User: A proline, flanked by a glycine and an aspartate, marks one loop of the target, a CENP-V/GFA domain-containing protein. The binder is a nanobody, numbered sequentially along its chain.

Target: MATAHYHGSCQCGSVSFEVDADLDHTVICNCSRCKRLGSTLAFAPREKFTLLSGEDKLSEYLFNKHKIHHFFCSTCGIESFAYADGPDGTPMVAVNANCLDGVDPRALKSQAFDGAAA

Starting nanobody: QVQLVESGGGSVQAGGSLRLSCAASGSLSSFYGIGWYRQAPGKQRELVAAILIGGLTFYADFVKGRFTISRDNAKNTVYLQMNSLKPEDTAVYYCKAIRLLDNPDGDEITYWGQGTQVTVSS

Predicted starting complex, target first:
């Protein structure tokens, strides 16, 4: 499936965004945070991501080496995206496909990533 | 443990094409992606292209449009198709298993291949 345009949000709707992403290549990670979230991740360049609302509702969480900026809604607690850099320094986003409108994450073909060993 | 073996290098005339292969033995499930890097004599290694587990690809500005990176998960192999080769592409090409960006330059655990020579004559 090619790159398509999606709208997404946290559960309460306060944080909303749009992203161009390829959902044929989603990832399920088993690191300590991702396993607790149950998130399904779609990666995209940051330039393909637009935060539409809720900047004042975002809380940032950093752990490990503090390279990945996890954002969750301060009202409902849902982490709908995270920021990171790619191997060439290009800004990137990982969106939680569970938060995308019209997407059933259980219908996606997700690749397992062993983040606990990474 | 991961071992990476590059192949497909060789000599070619300017304007020609080569396809490099990076075959992995072992699991790549804990790596963020696979990158191709190159090093010409007297220069530092530089990123050429990378493909990440989420399917996202990156290309250095100097090779964009001429090279294509791809992955065959069934063969545990990453390819670099190099078209329209120029003499300045002459270098040893290495593949590297990329860890997530929690590592500074020169990853804590580095999984490089031995390299494959590409020589482009005018």

What kind of evidence is there?

Reply: Every structure and outcome here is computed, and none is measured in a lab. Each step is compared with the template, the best design so far.

User: The first step is G55I in the binder's CDR2, where glycine only grazes target H25. Would it outcompete the template?

Reply: Yes, it is predicted to, and it becomes the template. The pose shifts, isoleucine lies against target H25, T26, V27 and Q111, and binder L100 and L101 reach target N64. The branched hydrocarbon probably covers a strand surface that glycine leaves bare.

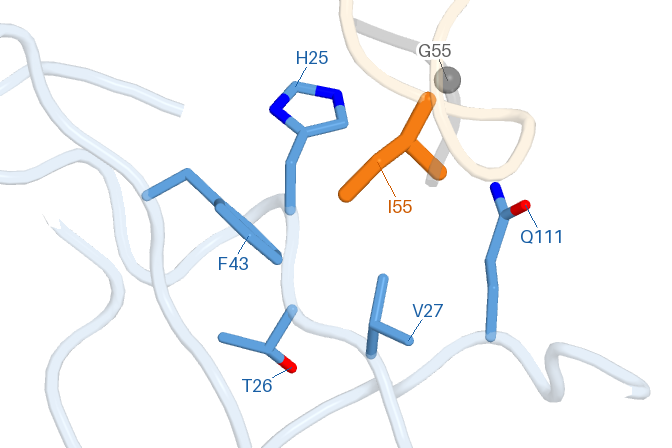
G55I by target H25, T26, V27, F43 and Q111, with the old binder overlaid on the new pose, the old side chain gray, the new orange and the target blue. Only one of the repeated predictions is pictured each time, with dashes for its possible hydrogen bonds; the text counts only contacts that most of the models share.

User: Next is F31L/L52D/I55G. Binder F31 brushes target F113, L52 brushes target G86 and P87, and I55 covers the strand. Is affinity likely to rise or fall?

Reply: It is predicted to fall sharply. L31 still brushes target F113 and D52 meets target P87, but G55 gives up the strand contacts. That loss probably matters, and the new aspartate may also sit poorly near target D85 and D88.

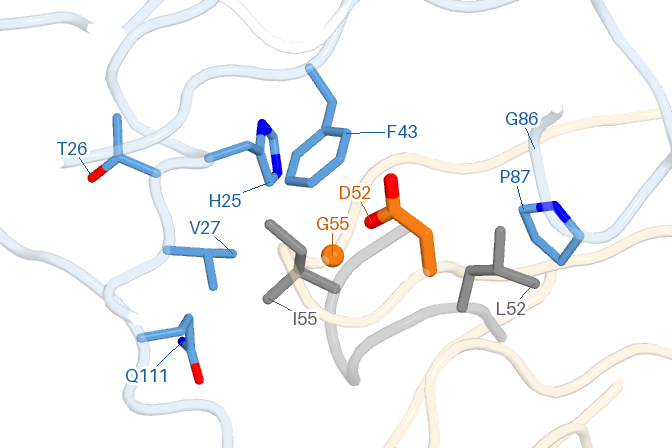
I55G and L52D with target H25, T26, V27, F43, G86, P87 and Q111.

User: Summarise the consequence of L52Q/I53V. Binder L52 skims target G86 and P87, while I53 rests against target V27, F43 and F113.

Reply: Enhanced binding is predicted, and both substitutions are carried forward. Q52 hydrogen-bonds to the backbone of target D85, V53 keeps target F43, and binder Y32 gains target F113. A neutral amide may suit this acidic loop while valine makes room for the tyrosine, though their shares are uncertain.

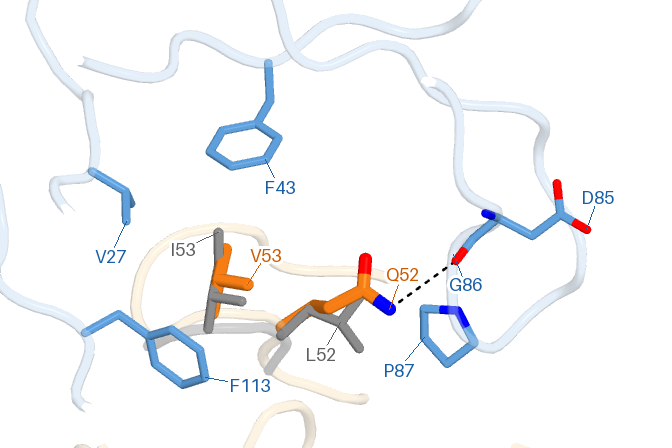
I53V and L52Q with target V27, F43, D85, G86, P87 and F113.

User: Binder F31, in CDR1, has only a glancing contact with target F113. Can F31Y out-bind the template?

Reply: No, the prediction is a tie, so F31 stays. Tyrosine makes the same faint contact, and its hydroxyl apparently finds no partner on the target.

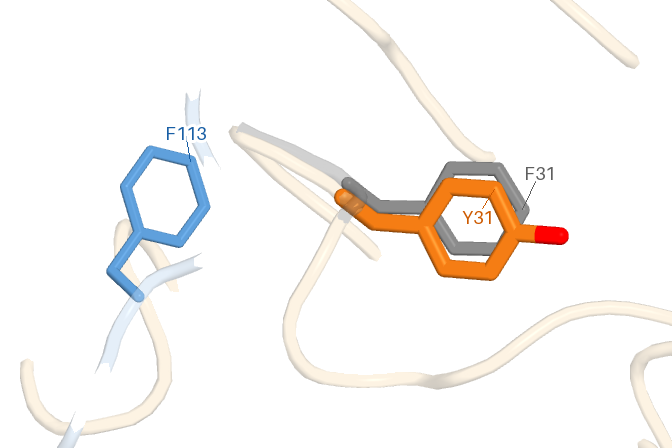
F31Y beside target F113.

User: In CDR3, binder P104 rests on target Y61 and F63 and forms backbone hydrogen bonds with target N64 and K65. Binder G106 also bonds to the K65 backbone. Should P104T/G106E be avoided?

Reply: Yes, predicted binding drops. Both new residues only skim the target, and binder D107 loses its salt bridge to target K65, though binder E108 gains one to target K67. Rigid proline and flexible glycine may together shape the loop for backbone pairing.

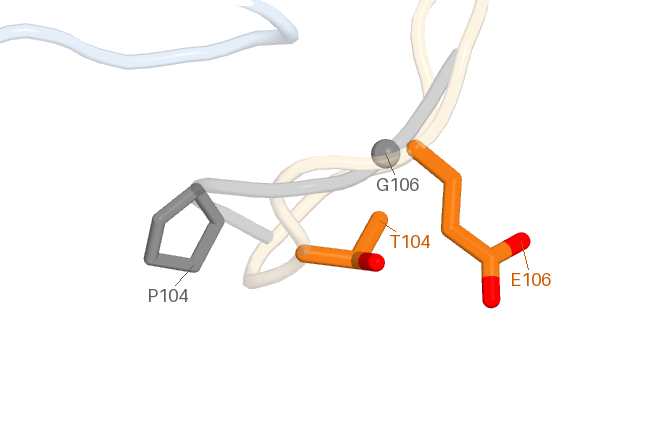
P104T and G106E, with the old binder overlaid on the new pose and no target residue near enough to draw.

User: Would S30H/G106Q outcompete the template? Binder S30 lightly touches target F113, D114 and A117, and G106 has its backbone bond to target K65.

Reply: No, it is expected to lose. H30 hydrogen-bonds to target D114, but Q106 loses the backbone bond. Glycine may allow a turn that other residues resist, although the histidine could share the blame.

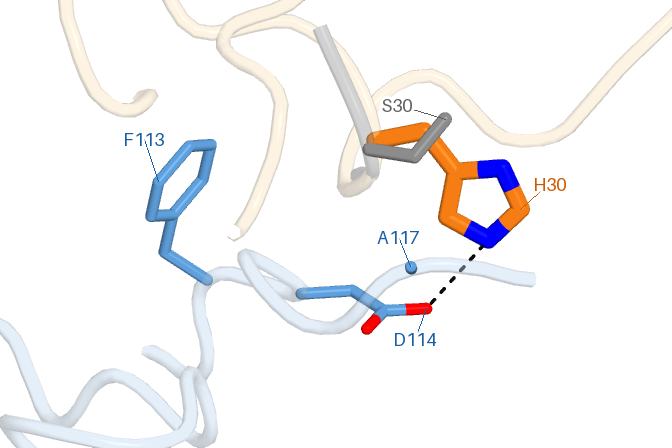
S30H with target F113, D114 and A117.

User: Assess S29R/T57K/N103S. Binder S29 pairs backbones with target D114, T57 has no lasting contact, and N103 grazes target F63 and N64.

Reply: It is predicted to gain affinity and becomes the template. R29 keeps the backbone bond, K57 stays free, and S103 gains a backbone bond to target N64. Binder R71 also hydrogen-bonds to target Q111. Serine may help CDR3 settle, but no substitution can take the credit alone.

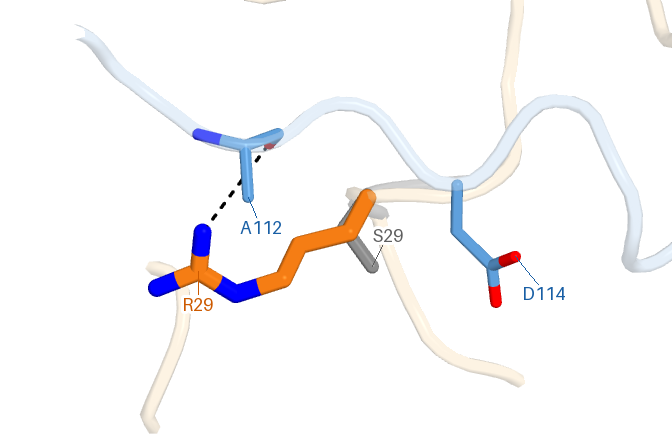
S29R with target A112 and D114.

User: What follows from D102S/S103D/D107E? Binder D102 touches target C31 and hydrogen-bonds to target S32, S103 bonds to target N64, and D107 forms a salt bridge with target K65.

Reply: Greatly reduced binding is predicted, and no reliable pose emerges, so the new contacts are unknown. Three polar anchors change at once, which suggests that CDR3 needs its charges and hydrogen-bonding groups precisely placed.

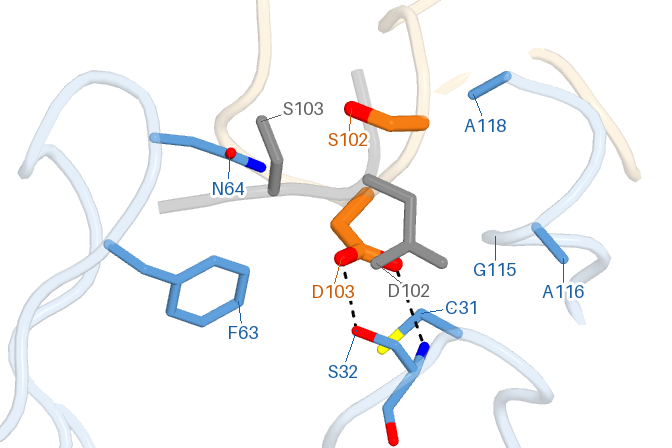
D102S and S103D with target C31, S32, F63, N64, G115, A116 and A118.

User: Binder V53 sits against target F43. Can V53I out-bind the template?

Reply: No, it falls far short in the prediction. Isoleucine adds target F113, which binder Y32 loses, and the backbone bonds from binder S103 to target N64 and P104 to target K65 disappear. The extra carbon may displace the tyrosine, but the link to CDR3 is unclear.

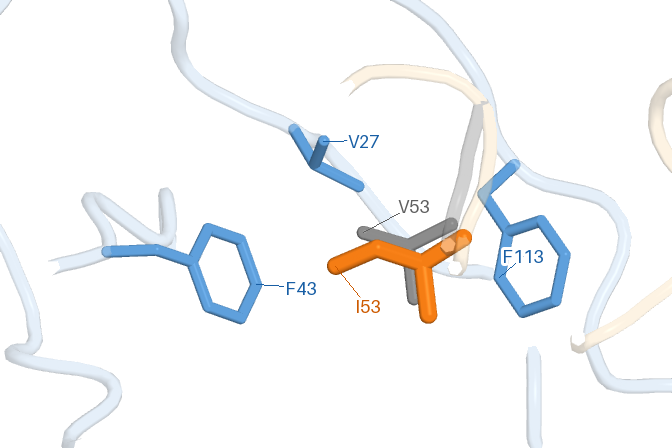
V53I with target V27, F43 and F113.

User: Binder E108 lies along target K67. Should E108G be avoided?

Reply: Yes, binding is expected to weaken. Glycine hardly reaches the lysine, and a backbone bond from binder G106 to target K65 does not compensate. Glutamate probably offers both contact surface and a complementary charge.

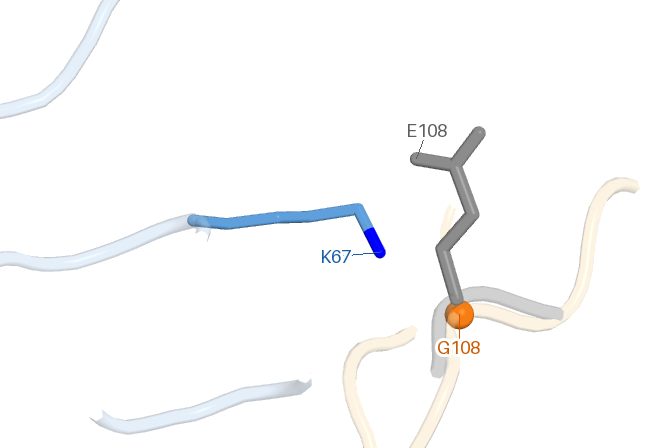
E108G beside target K67.

User: Would L28I/V53I outcompete the template? Binder L28 makes no stable contact, and V53 meets target F43.

Reply: Plausibly not; the predictions look evenly matched, so the template stays. I28 remains off the target, while I53 touches target V27, F43 and F113. Binder Y32 again loses F113, yet the CDR3 bonds survive. The contacts don't explain how L28I offsets V53I, so crowding alone is a doubtful account of the earlier drop.

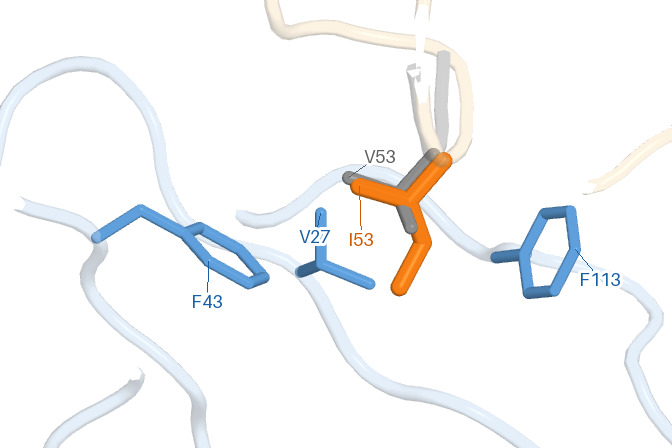
V53I, in the L28I/V53I variant, with target V27, F43 and F113.

User: Assess S30L/A50L/I55L. Binder S30 skims the target's tail around D114, A50 touches target P87, and I55 spans target H25, T26, V27, F43 and Q111.

Reply: A large loss of affinity is predicted. L30 meets target D114 and L50 meets target P87 and D88, but binder L47 and Q52 lose their hold on that loop. L55 keeps only target H25. Leucine's different branching may fit the strand poorly, and bulk at 50 may push neighbours aside.

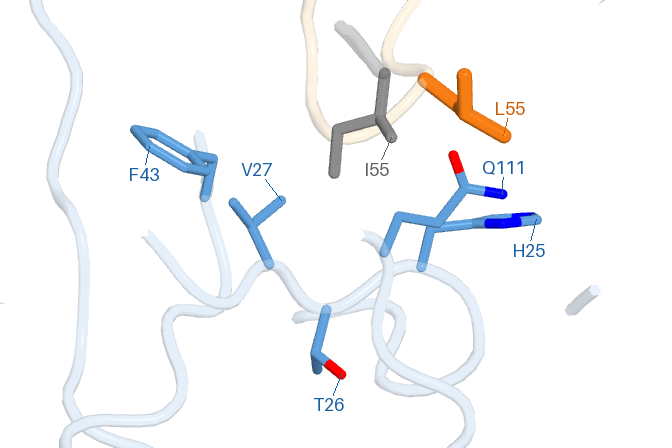
I55L with target H25, T26, V27, F43 and Q111.

User: Binder R29 pairs its backbone with target D114. Summarise the consequence of R29V.

Reply: Predicted binding is unaltered, and R29 stays. Valine makes the same bond, as serine does, so the side chain seems to matter little. Binder Y32 loses target F113 here without an evident penalty.

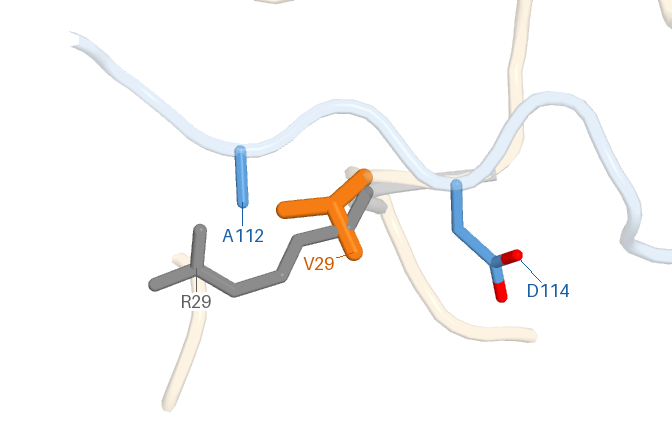
R29V with target A112 and D114.

User: Can A50W/V53H/R99W out-bind the template? Binder A50 touches target P87, V53 touches target F43, and R99 brushes target A117 and A118.

Reply: No, it is predicted to fall short. W50 keeps target P87, H53 adds target F113 and W99 meets target A118. However, binder L47 loses target D88, I55 loses F43 and Y32 loses F113. The three rings may disturb an already close fit.

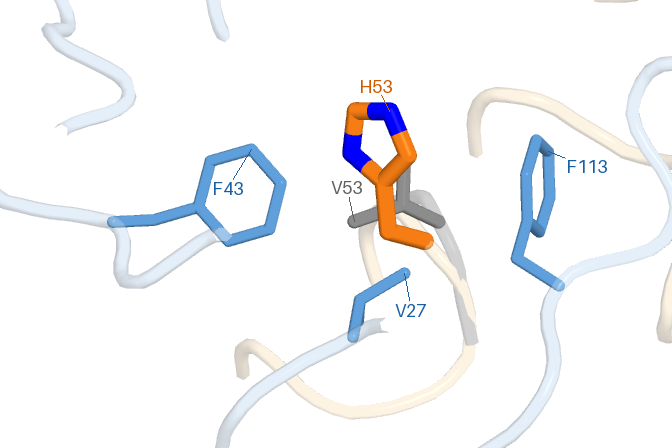
V53H with target V27, F43 and F113.

User: Binder F58 covers target G86, P87 and M92. Should F58Q be avoided?

Reply: Yes, modelled binding drops. Glutamine retains only P87, while binder L47 loses that proline and Q52 loses its bond to target D85. A flat, nonpolar ring probably suits the proline and methionine better than a flexible amide does.

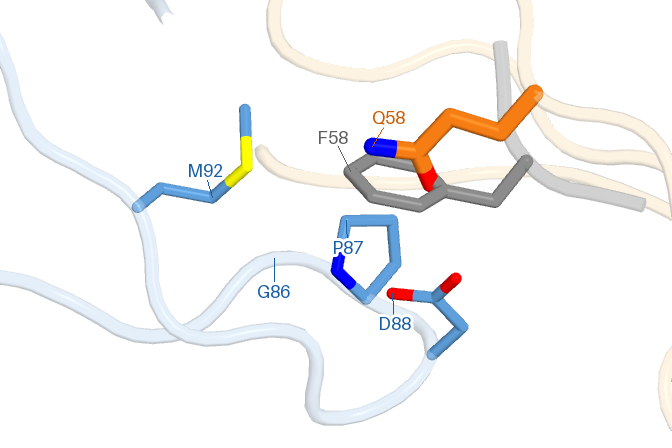
F58Q with target G86, P87, D88 and M92.

User: Would S30Y outcompete the template? The binder's serine just reaches target F113, D114 and A117.

Reply: No, it is predicted to lose. Tyrosine lies against target D114 and A117 with no other contact lost, so the contacts leave the decline unexplained. Histidine and leucine here also belong to losing variants, hinting that small size is preferable.

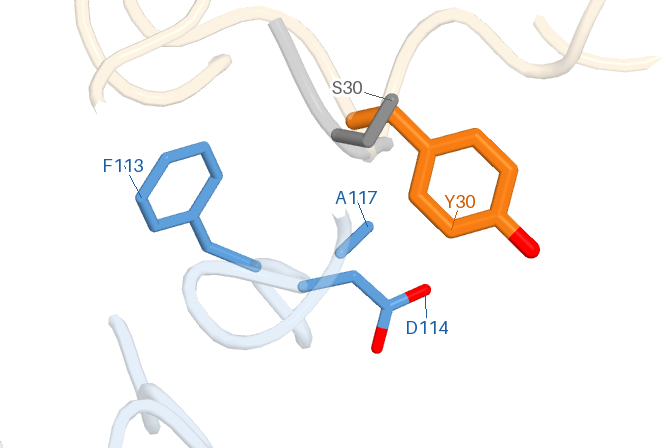
S30Y with target F113, D114 and A117.

User: Assess S30Y/F58M/S103I. Binder S30 skims the target's tail, F58 covers target G86, P87 and M92, and S103 bonds to the backbone of target N64.

Reply: It is expected to lose a great deal of affinity. Y30 meets target D114 and A118, M58 keeps only target P87, and I103 loses the backbone bond. S30Y is unfavorable alone, and weaker contact from both CDR2 and CDR3 probably adds to the cost.

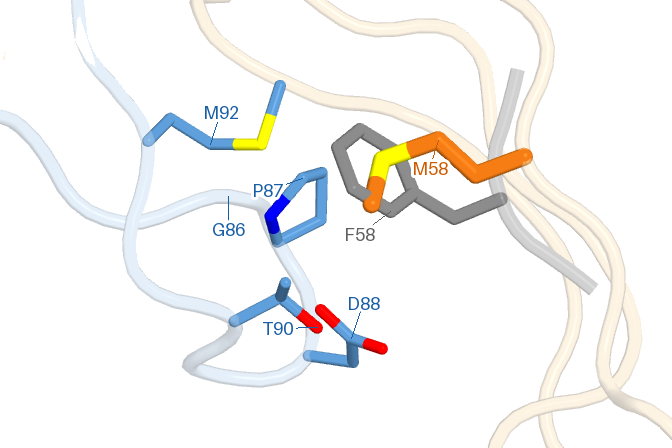
F58M with target G86, P87, D88, T90 and M92.

User: Which design is best overall?

Reply: The template carrying S29R/L52Q/I53V/G55I/T57K/N103S. It is predicted to bind far better than the starting nanobody, with moderate confidence in the modelled interface.

Final nanobody: QVQLVESGGGSVQAGGSLRLSCAASGSLRSFYGIGWYRQAPGKQRELVAAIQVGILKFYADFVKGRFTISRDNAKNTVYLQMNSLKPEDTAVYYCKAIRLLDSPDGDEITYWGQGTQVTVSS

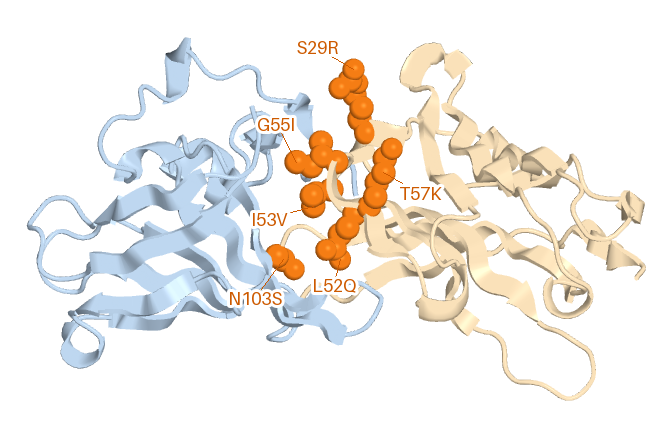
The whole final complex, with the target pale blue, the binder pale orange and the side chains that differ from the start as orange spheres.

User: What does this target want from a binder?

Reply: The predictions favor a closely fitted, largely nonpolar CDR2. That means isoleucine at binder 55 over target H25 to V27, valine at 53 against target F43, and phenylalanine at 58 over target P87 and M92. With less certainty, they favor glutamine at 52 for the target D85 backbone and alanine at 50.

In CDR3 they favor binder S103, P104 and G106, which appear to support backbone pairing with target N64 and K65. Acidic side chains supply the other anchors: binder D102 at target S32, D107 at target K65 and E108 at target K67. Most of these are tested only in groups.

Binder 29 tolerates varied side chains, and 31 accepts phenylalanine or tyrosine. The predictions argue against bulk at 30 or 50, shrinking 55, removing the ring at 58 and reshuffling the CDR3 anchors.